Fitting a minibinder to a tRNA-binding domain

How does a small helical protein grip a surface that mixes greasy side chains, exposed backbone and charges of both signs? Burying hydrocarbon usually pays, but a polar group stripped of water needs a new partner. We meet this problem on the strands and loops of the tRNA-binding domain of the phenylalanine--tRNA ligase beta subunit from Chlorobium luteolum. All structures and binding outcomes here are computed predictions, not laboratory measurements.

Target sequence: PLPDLRVVVGRVQSVALHPDADRLRICMVDTGLEEPLQIVCGAPNVAEGMLVPVATEGSRLTMQDGTSFVIKPSKIRGQRSFGMICAADELGLSADHSGVMELDSSYAVGEPFA

Starting binder, 81 residues: MNLKNLVKYLGLDKDVAEKLLKRYKKIKKKASKKQIKELEKEFEKVRKRYDKDKEYLGFTALFAIQSMIDTILEEFEKEVQ

The predicted pose of the binder on its target:
Amino acid sequence: PLPDLRVVVGRVQSVALHPDADRLRICMVDTGLEEPLQIVCGAPNVAEGMLVPVATEGSRLTMQDGTSFVIKPSKIRGQRSFGMICAADELGLSADHSGVMELDSSYAVGEPFA
Amino acid sequence: MNLKNLVKYLGLDKDVAEKLLKRYKKIKKKASKKQIKELEKEFEKVRKRYDKDKEYLGFTALFAIQSMIDTILEEFEKEVQ
């Protein structure tokens, strides 16, 4: 079995406009590692300082409908993304897909999330 | 839906699309007609999920969608070995 689960708590350190896509943002996200991860995100609510669930490379996500897939680094409109900032429905927690989950201050960067 | 049409519909970056299409071509050389039909059904499910997700998040769904395509290809690569 894969060790896996690399959905962890991250803190959005910076948010920059994506050079080639008006609705996308390039986020640098601290997940407790030596360097923050670059993650391309277009959620309307992402903002500097937020605590968010981050699915990192190798995570297997299973959605409410049973769809399952493994997170792989990829390129979105010319910018690399090394993970995904998750909405609640992508984690199987609800049907809410209106934005990324914002976690309150009781969560710590780098801790496993769900 | 075949993968060539899916990657065009999604507007994937050219180099990402080319890598996925190379894998698809190799699968198709070994796959039975039944396996090709199954693969195309999986791609149609991905298209339907993308259409649903983009309603709320626009193009942000694309990372998850690209990961789903990769997962489907990986499974079929093992199946046709």

Each trial makes substitutions in the incumbent, the best binder so far, and only an improvement is carried forward.

Q: Trial 1 combines Y56->F and A64->Y. The binder's loop residue Y56 rests on target H97, and its A64, in helix 4, on target F69. Does the pair bring stronger predicted binding than the incumbent's?

A: No, predicted binding roughly matches it. F56 still meets H97, while Y64 reaches target M63, F69, M84 and E90. Other contacts come and go, including a lost hydrogen bond to target R77, so gains and losses may cancel.

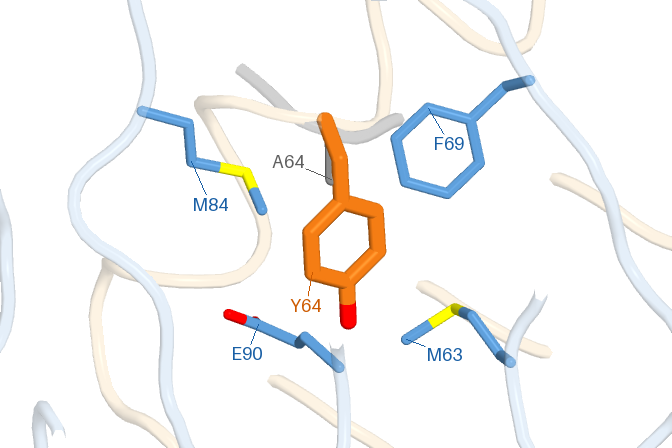
A64->Y beside target M63, F69, M84 and E90, with the old side chain gray, the new one orange and target residues blue. Only one of the repeated predictions is pictured each time, with dashes for its possible hydrogen bonds; the text counts only contacts that most of the models share.

Q: Binder D15, in helix 2, forms a salt bridge with target K75. After D15->E in trial 2, is the binder predicted to bind more or less avidly?

A: Apparently neither. The longer acid keeps the salt bridge, which suggests that the flexible lysine accommodates either length.

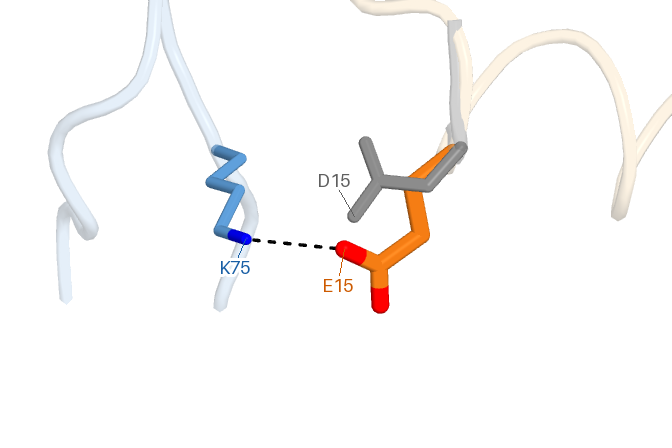
D15->E beside target K75.

Q: Trial 3 makes V16->F in helix 2, where the valine lies against target K75. Does this give better predicted affinity than the incumbent has?

A: No, poorer predicted affinity. The variant cannot be placed reliably on the target, so we have no new contacts to explain the loss.

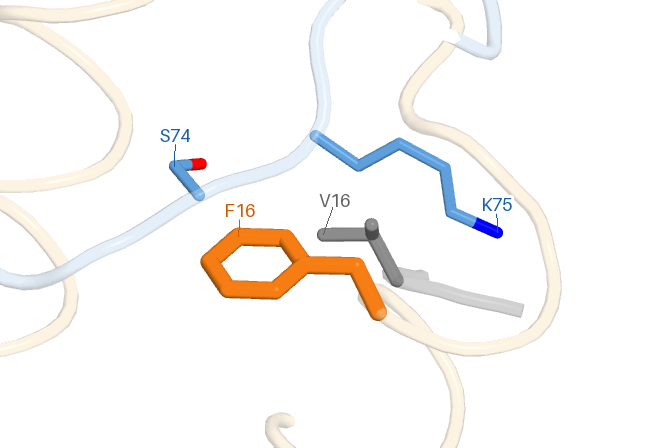
V16->F with target S74 and K75.

Q: Trial 4 makes V16->Y at that same contact with target K75. Does it bring about stronger modelled binding?

A: No, modelled binding weakens, and the placement is again uncertain. With both rings faring worse, we may suspect that this spot suits a compact side chain.

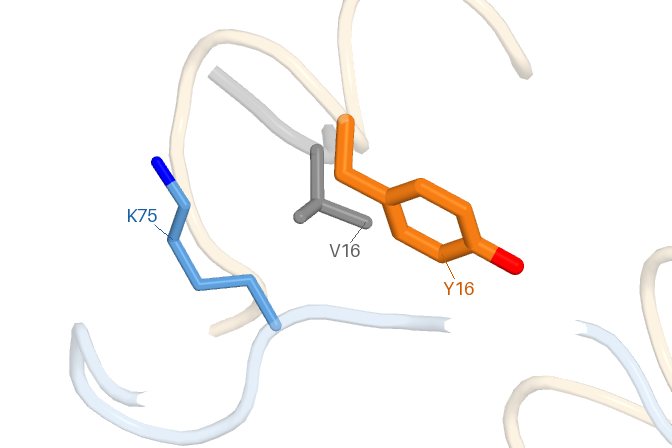
V16->Y with target K75.

Q: Trial 5 pairs T60->N with S67->N. The binder's loop residue T60 touches target C41 and G42, and its S67, in helix 4, touches target F69. Is the variant expected to bind more or less avidly?

A: More avidly, it seems, and both substitutions enter the incumbent. N60 lies against target M84 and hydrogen-bonds to target E90 and the I85 backbone. N67 keeps the F69 contact and hydrogen-bonds to target S74 and the K72 backbone. The amides probably reach polar partners that the shorter hydroxyl side chains miss, though we cannot divide the credit.

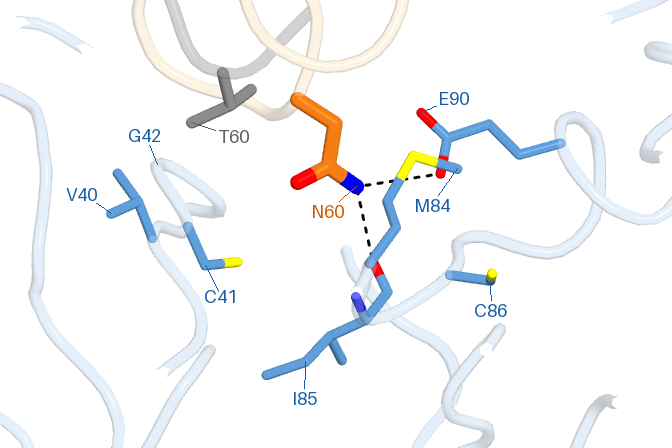
T60->N among target C41, G42, M84, I85 and E90.

Q: Binder R49, in helix 3, now touches target M63 and forms a salt bridge with target D65. Does R49->N, in trial 6, give better computed affinity?

A: No, computed affinity is about equal. N49 hydrogen-bonds to D65, which may make up for the lost ion pair.

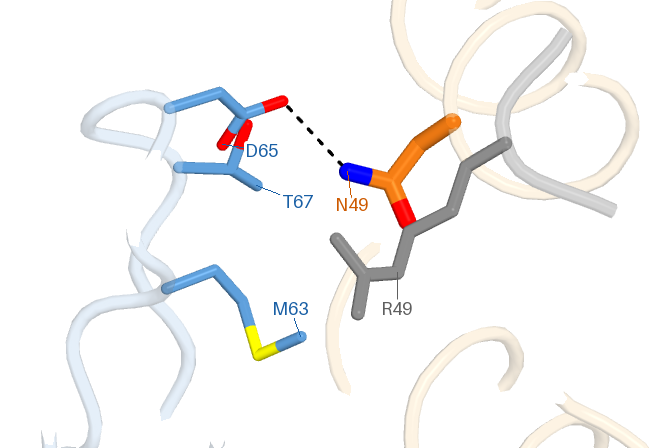
R49->N near target M63, D65 and T67.

Q: Trial 7 makes R49->E, at that contact with target M63 and D65, and Q66->D in helix 4, where the glutamine hydrogen-bonds to the backbone of target K75. Does predicted binding strengthen?

A: No, it is predicted to weaken. E49 still touches M63 but sets a negative charge beside D65, while D66 only grazes target S74 and K75. Repulsion, the lost backbone bond or both could be responsible.

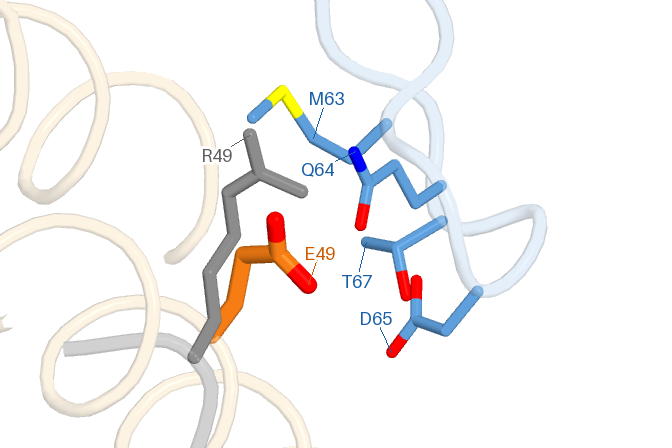
R49->E near target M63, Q64, D65 and T67.

Q: The binder's loop residue L57 has no stable target contact in the incumbent. After L57->G in trial 8, is modelled binding more or less avid?

A: Neither; modelled binding looks unchanged. G57 merely brushes target R23, and the leucine presumably contributes little at this stage.

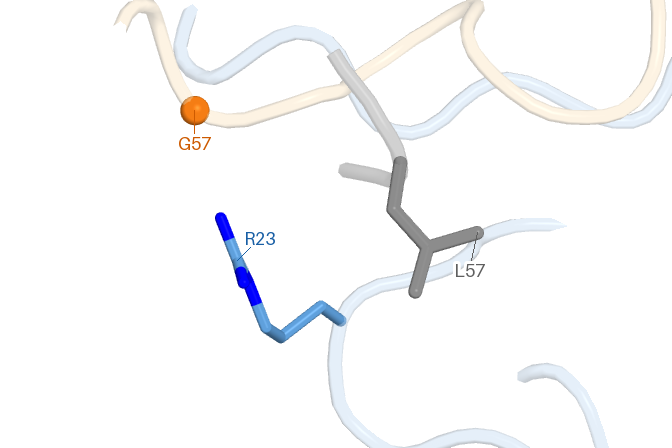
L57->G near target R23, with the old binder superimposed on the new pose.

Q: Trial 9 makes N5->D in helix 1, where the asparagine has no consistent partner on the target. Does it give better predicted affinity?

A: No, about equal predicted affinity. D5 finds no partner either, so its charge is probably too remote to matter.

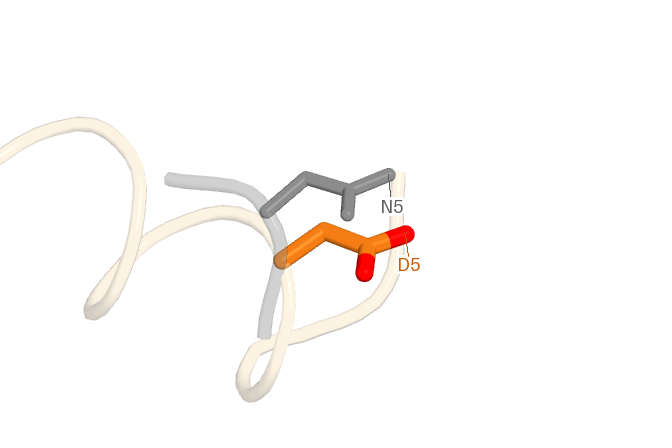
N5->D, with no target residue near enough to draw.

Q: Binder F63, in helix 4, nestles among target I71, S74, I76, S81, G83 and M84. Does F63->Y, in trial 10, bring about stronger computed binding?

A: No, computed binding weakens. Y63 keeps those neighbours and even hydrogen-bonds to the backbone of target K72, although binder N67 loses its packing against that lysine. Burying a hydroxyl in this pocket may cost more than the new bond repays.

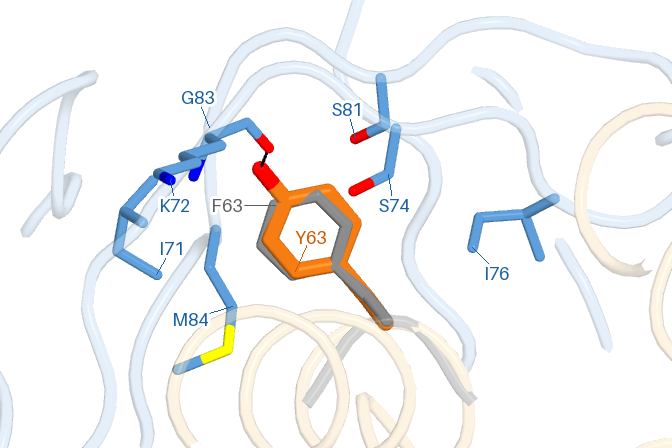
F63->Y among target I71, K72, S74, I76, S81, G83 and M84.

Q: Trial 11 combines F63->L, in that pocket, with T71->W farther along helix 4, where the threonine touches target F69 and hydrogen-bonds to the backbone of target V70. Is predicted binding more or less avid?

A: Far less avid, it seems. L63 retains only target I76 and M84, and W71 trades the threonine's partners for target S68. An underfilled pocket and a missing hydrogen bond are both plausible causes.

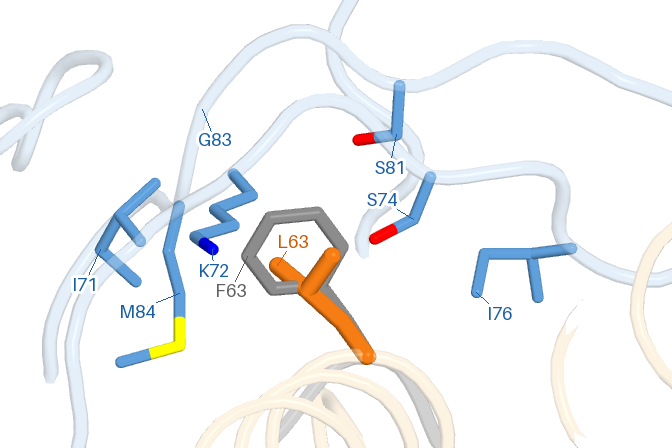
F63->L among target I71, S74, I76, S81, G83 and M84.

Q: Trial 12 makes Q66->A and T71->I. The original residues hydrogen-bond to the target backbone at K75 and V70 respectively. Does the pair give better modelled affinity?

A: No, far poorer modelled affinity, with no trustworthy placement to inspect. Neither new side chain can form a hydrogen bond, so we may infer that at least one of those backbone bonds matters.

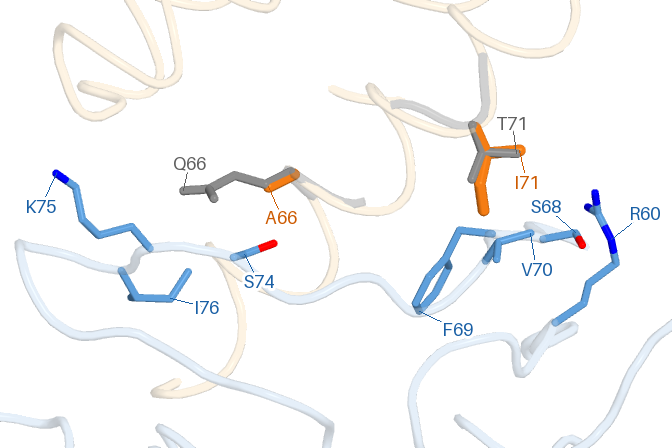
T71->I and Q66->A near target F69, V70, S74 and K75, with the variant superimposed on the earlier design's pose.

Q: Trial 13 pairs Y56->L with T71->W. The loop tyrosine rests on target H97, and the threonine engages target F69 and V70. Does stronger predicted binding result?

A: No, predicted binding weakens. L56 scarcely reaches H97, and W71 only skims target S68 and V70. Every variant lacking binder T71 has lost ground, which points toward the threonine, although none changes it alone.

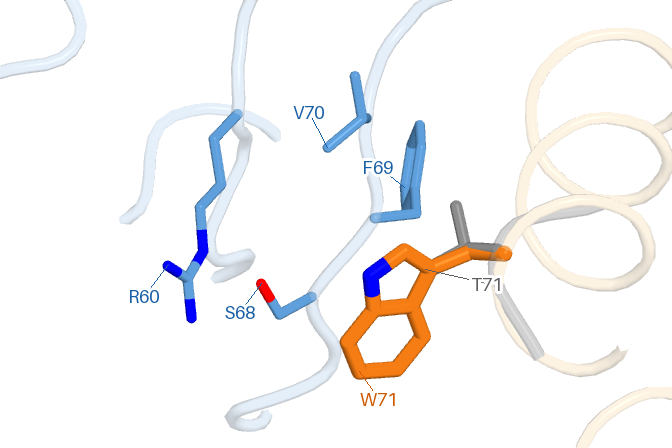
T71->W near target R60, S68, F69 and V70.

Q: Binder A64 offers target F69 just a methyl group from helix 4. After A64->I in trial 14, is the binder expected to bind more or less avidly?

A: More avidly, it seems, and I64 joins the incumbent. It contacts target M63, F69, M84 and E90, probably filling a largely nonpolar hollow. Tyrosine reaches the same residues in trial 1 without a gain, so shape may matter, though that trial has a second substitution and a different background.

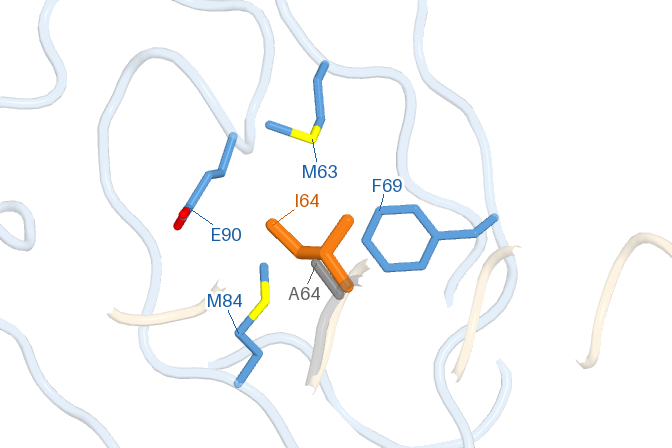
A64->I among target M63, F69, M84 and E90.

Q: The binder's loop residue N60 touches target M84 and hydrogen-bonds to target E90 and the I85 backbone. Does N60->F, in trial 15, give better computed affinity?

A: No, far poorer computed affinity. F60 touches only target G42, and its binder neighbour F59 loses a backbone hydrogen bond to that glycine, along with packing on it and on target A43. The ring cannot replace the amide's bonds and seems to displace the loop.

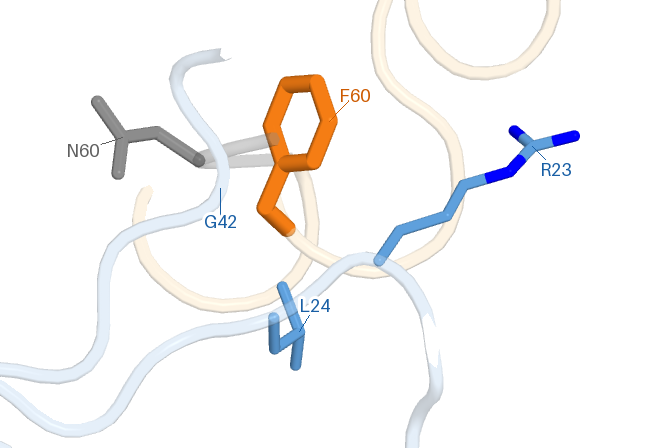
N60->F near target R23, L24 and G42, with the old binder superimposed on the new pose.

Q: Binder R49 now hydrogen-bonds to target T67, besides meeting target M63 and D65. Does R49->Q, in trial 16, bring about stronger modelled binding?

A: No, modelled binding weakens. Q49 makes only a hydrogen bond to D65. Asparagine does the same without penalty in trial 6, so lost charge alone is an incomplete explanation. Perhaps the arginine has more to lose in this incumbent.

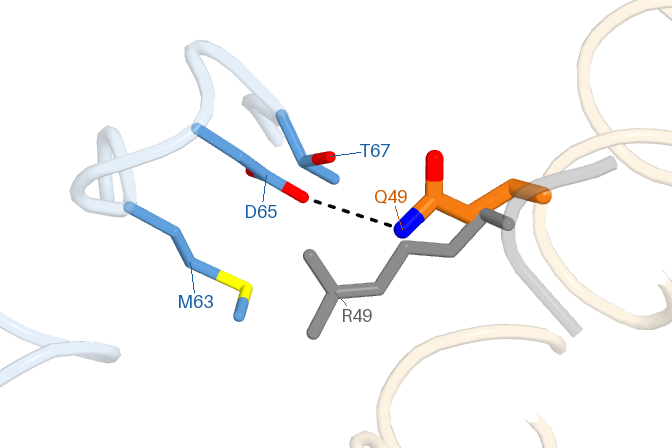
R49->Q near target M63, D65 and T67.

Q: The binder's loop residue Y56 no longer has a stable target contact. After Y56->S in trial 17, is predicted binding more or less avid?

A: More avid, it seems, and S56 is carried forward. It has no stable contact either. Binder L57 now meets target P44, while binder R49 loses its bond to target T67. The loop may settle better, but the contacts do not clearly explain the gain.

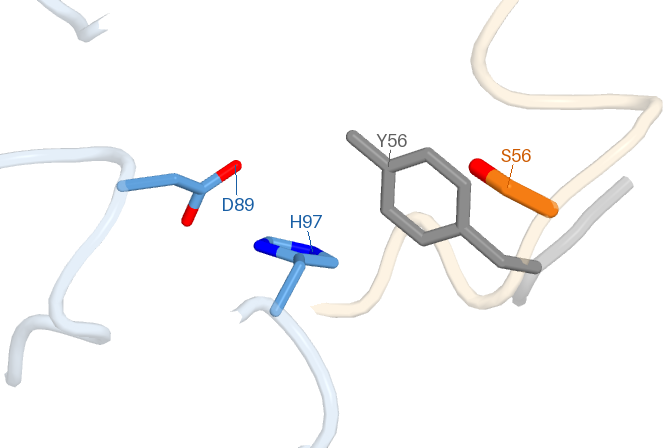
Y56->S with target D89 and H97.

Q: Trial 18 makes F63->V and E75->G, both in helix 4. The phenylalanine fills its familiar pocket, and the glutamate forms a salt bridge with target R60. Does the pair give better predicted affinity?

A: No, poorer predicted affinity. V63 reaches only target I76 and M84, and G75 holds nothing. Reduced pocket filling, the lost salt bridge and glycine's tendency to loosen helices could each contribute.

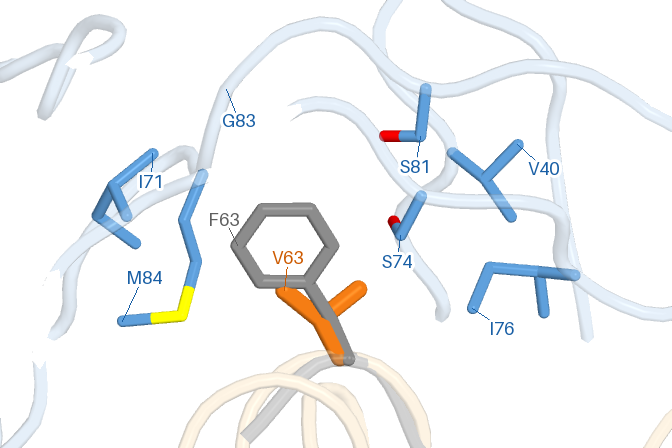
F63->V among target V40, I71, S74, I76, S81, G83 and M84.

The best design overall carries T60->N, S67->N, A64->I and Y56->S, and is predicted to bind far better than the start, with a confidently modelled interface.

Final sequence: MNLKNLVKYLGLDKDVAEKLLKRYKKIKKKASKKQIKELEKEFEKVRKRYDKDKESLGFNALFIIQNMIDTILEEFEKEVQ

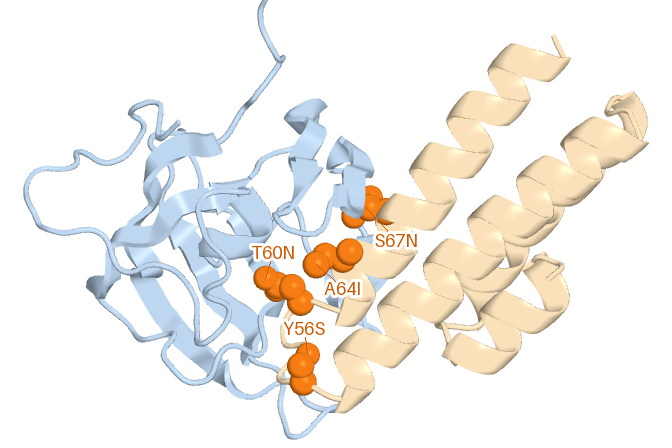
The final complex, with the target pale blue, the binder pale orange and side chains that differ from the start as orange spheres.

So what does this target want? The predictions favor an interface carried by binder helix 4 and the loop before it. At the centre, they favor phenylalanine at binder position 63, in the pocket lined by target I71, I76 and M84, and isoleucine at 64, against target M63, F69 and M84. Around this core, they favor polar side chains that bond to the target's backbone: binder N60, Q66, N67 and T71, of which only N60 is tested alone.

At the rim, they favor keeping an acid at binder position 15 and a compact valine at 16 beside target K75, and arginine at 49 beside target D65. Serine is preferred at binder position 56, for uncertain reasons. They argue against aromatic rings at binder positions 16 and 60 and tyrosine at 63. More tentatively, because the evidence comes from paired substitutions, they also argue against a smaller residue at 63, an acid at 49, and giving up the hydrogen bonds at 66 and 71.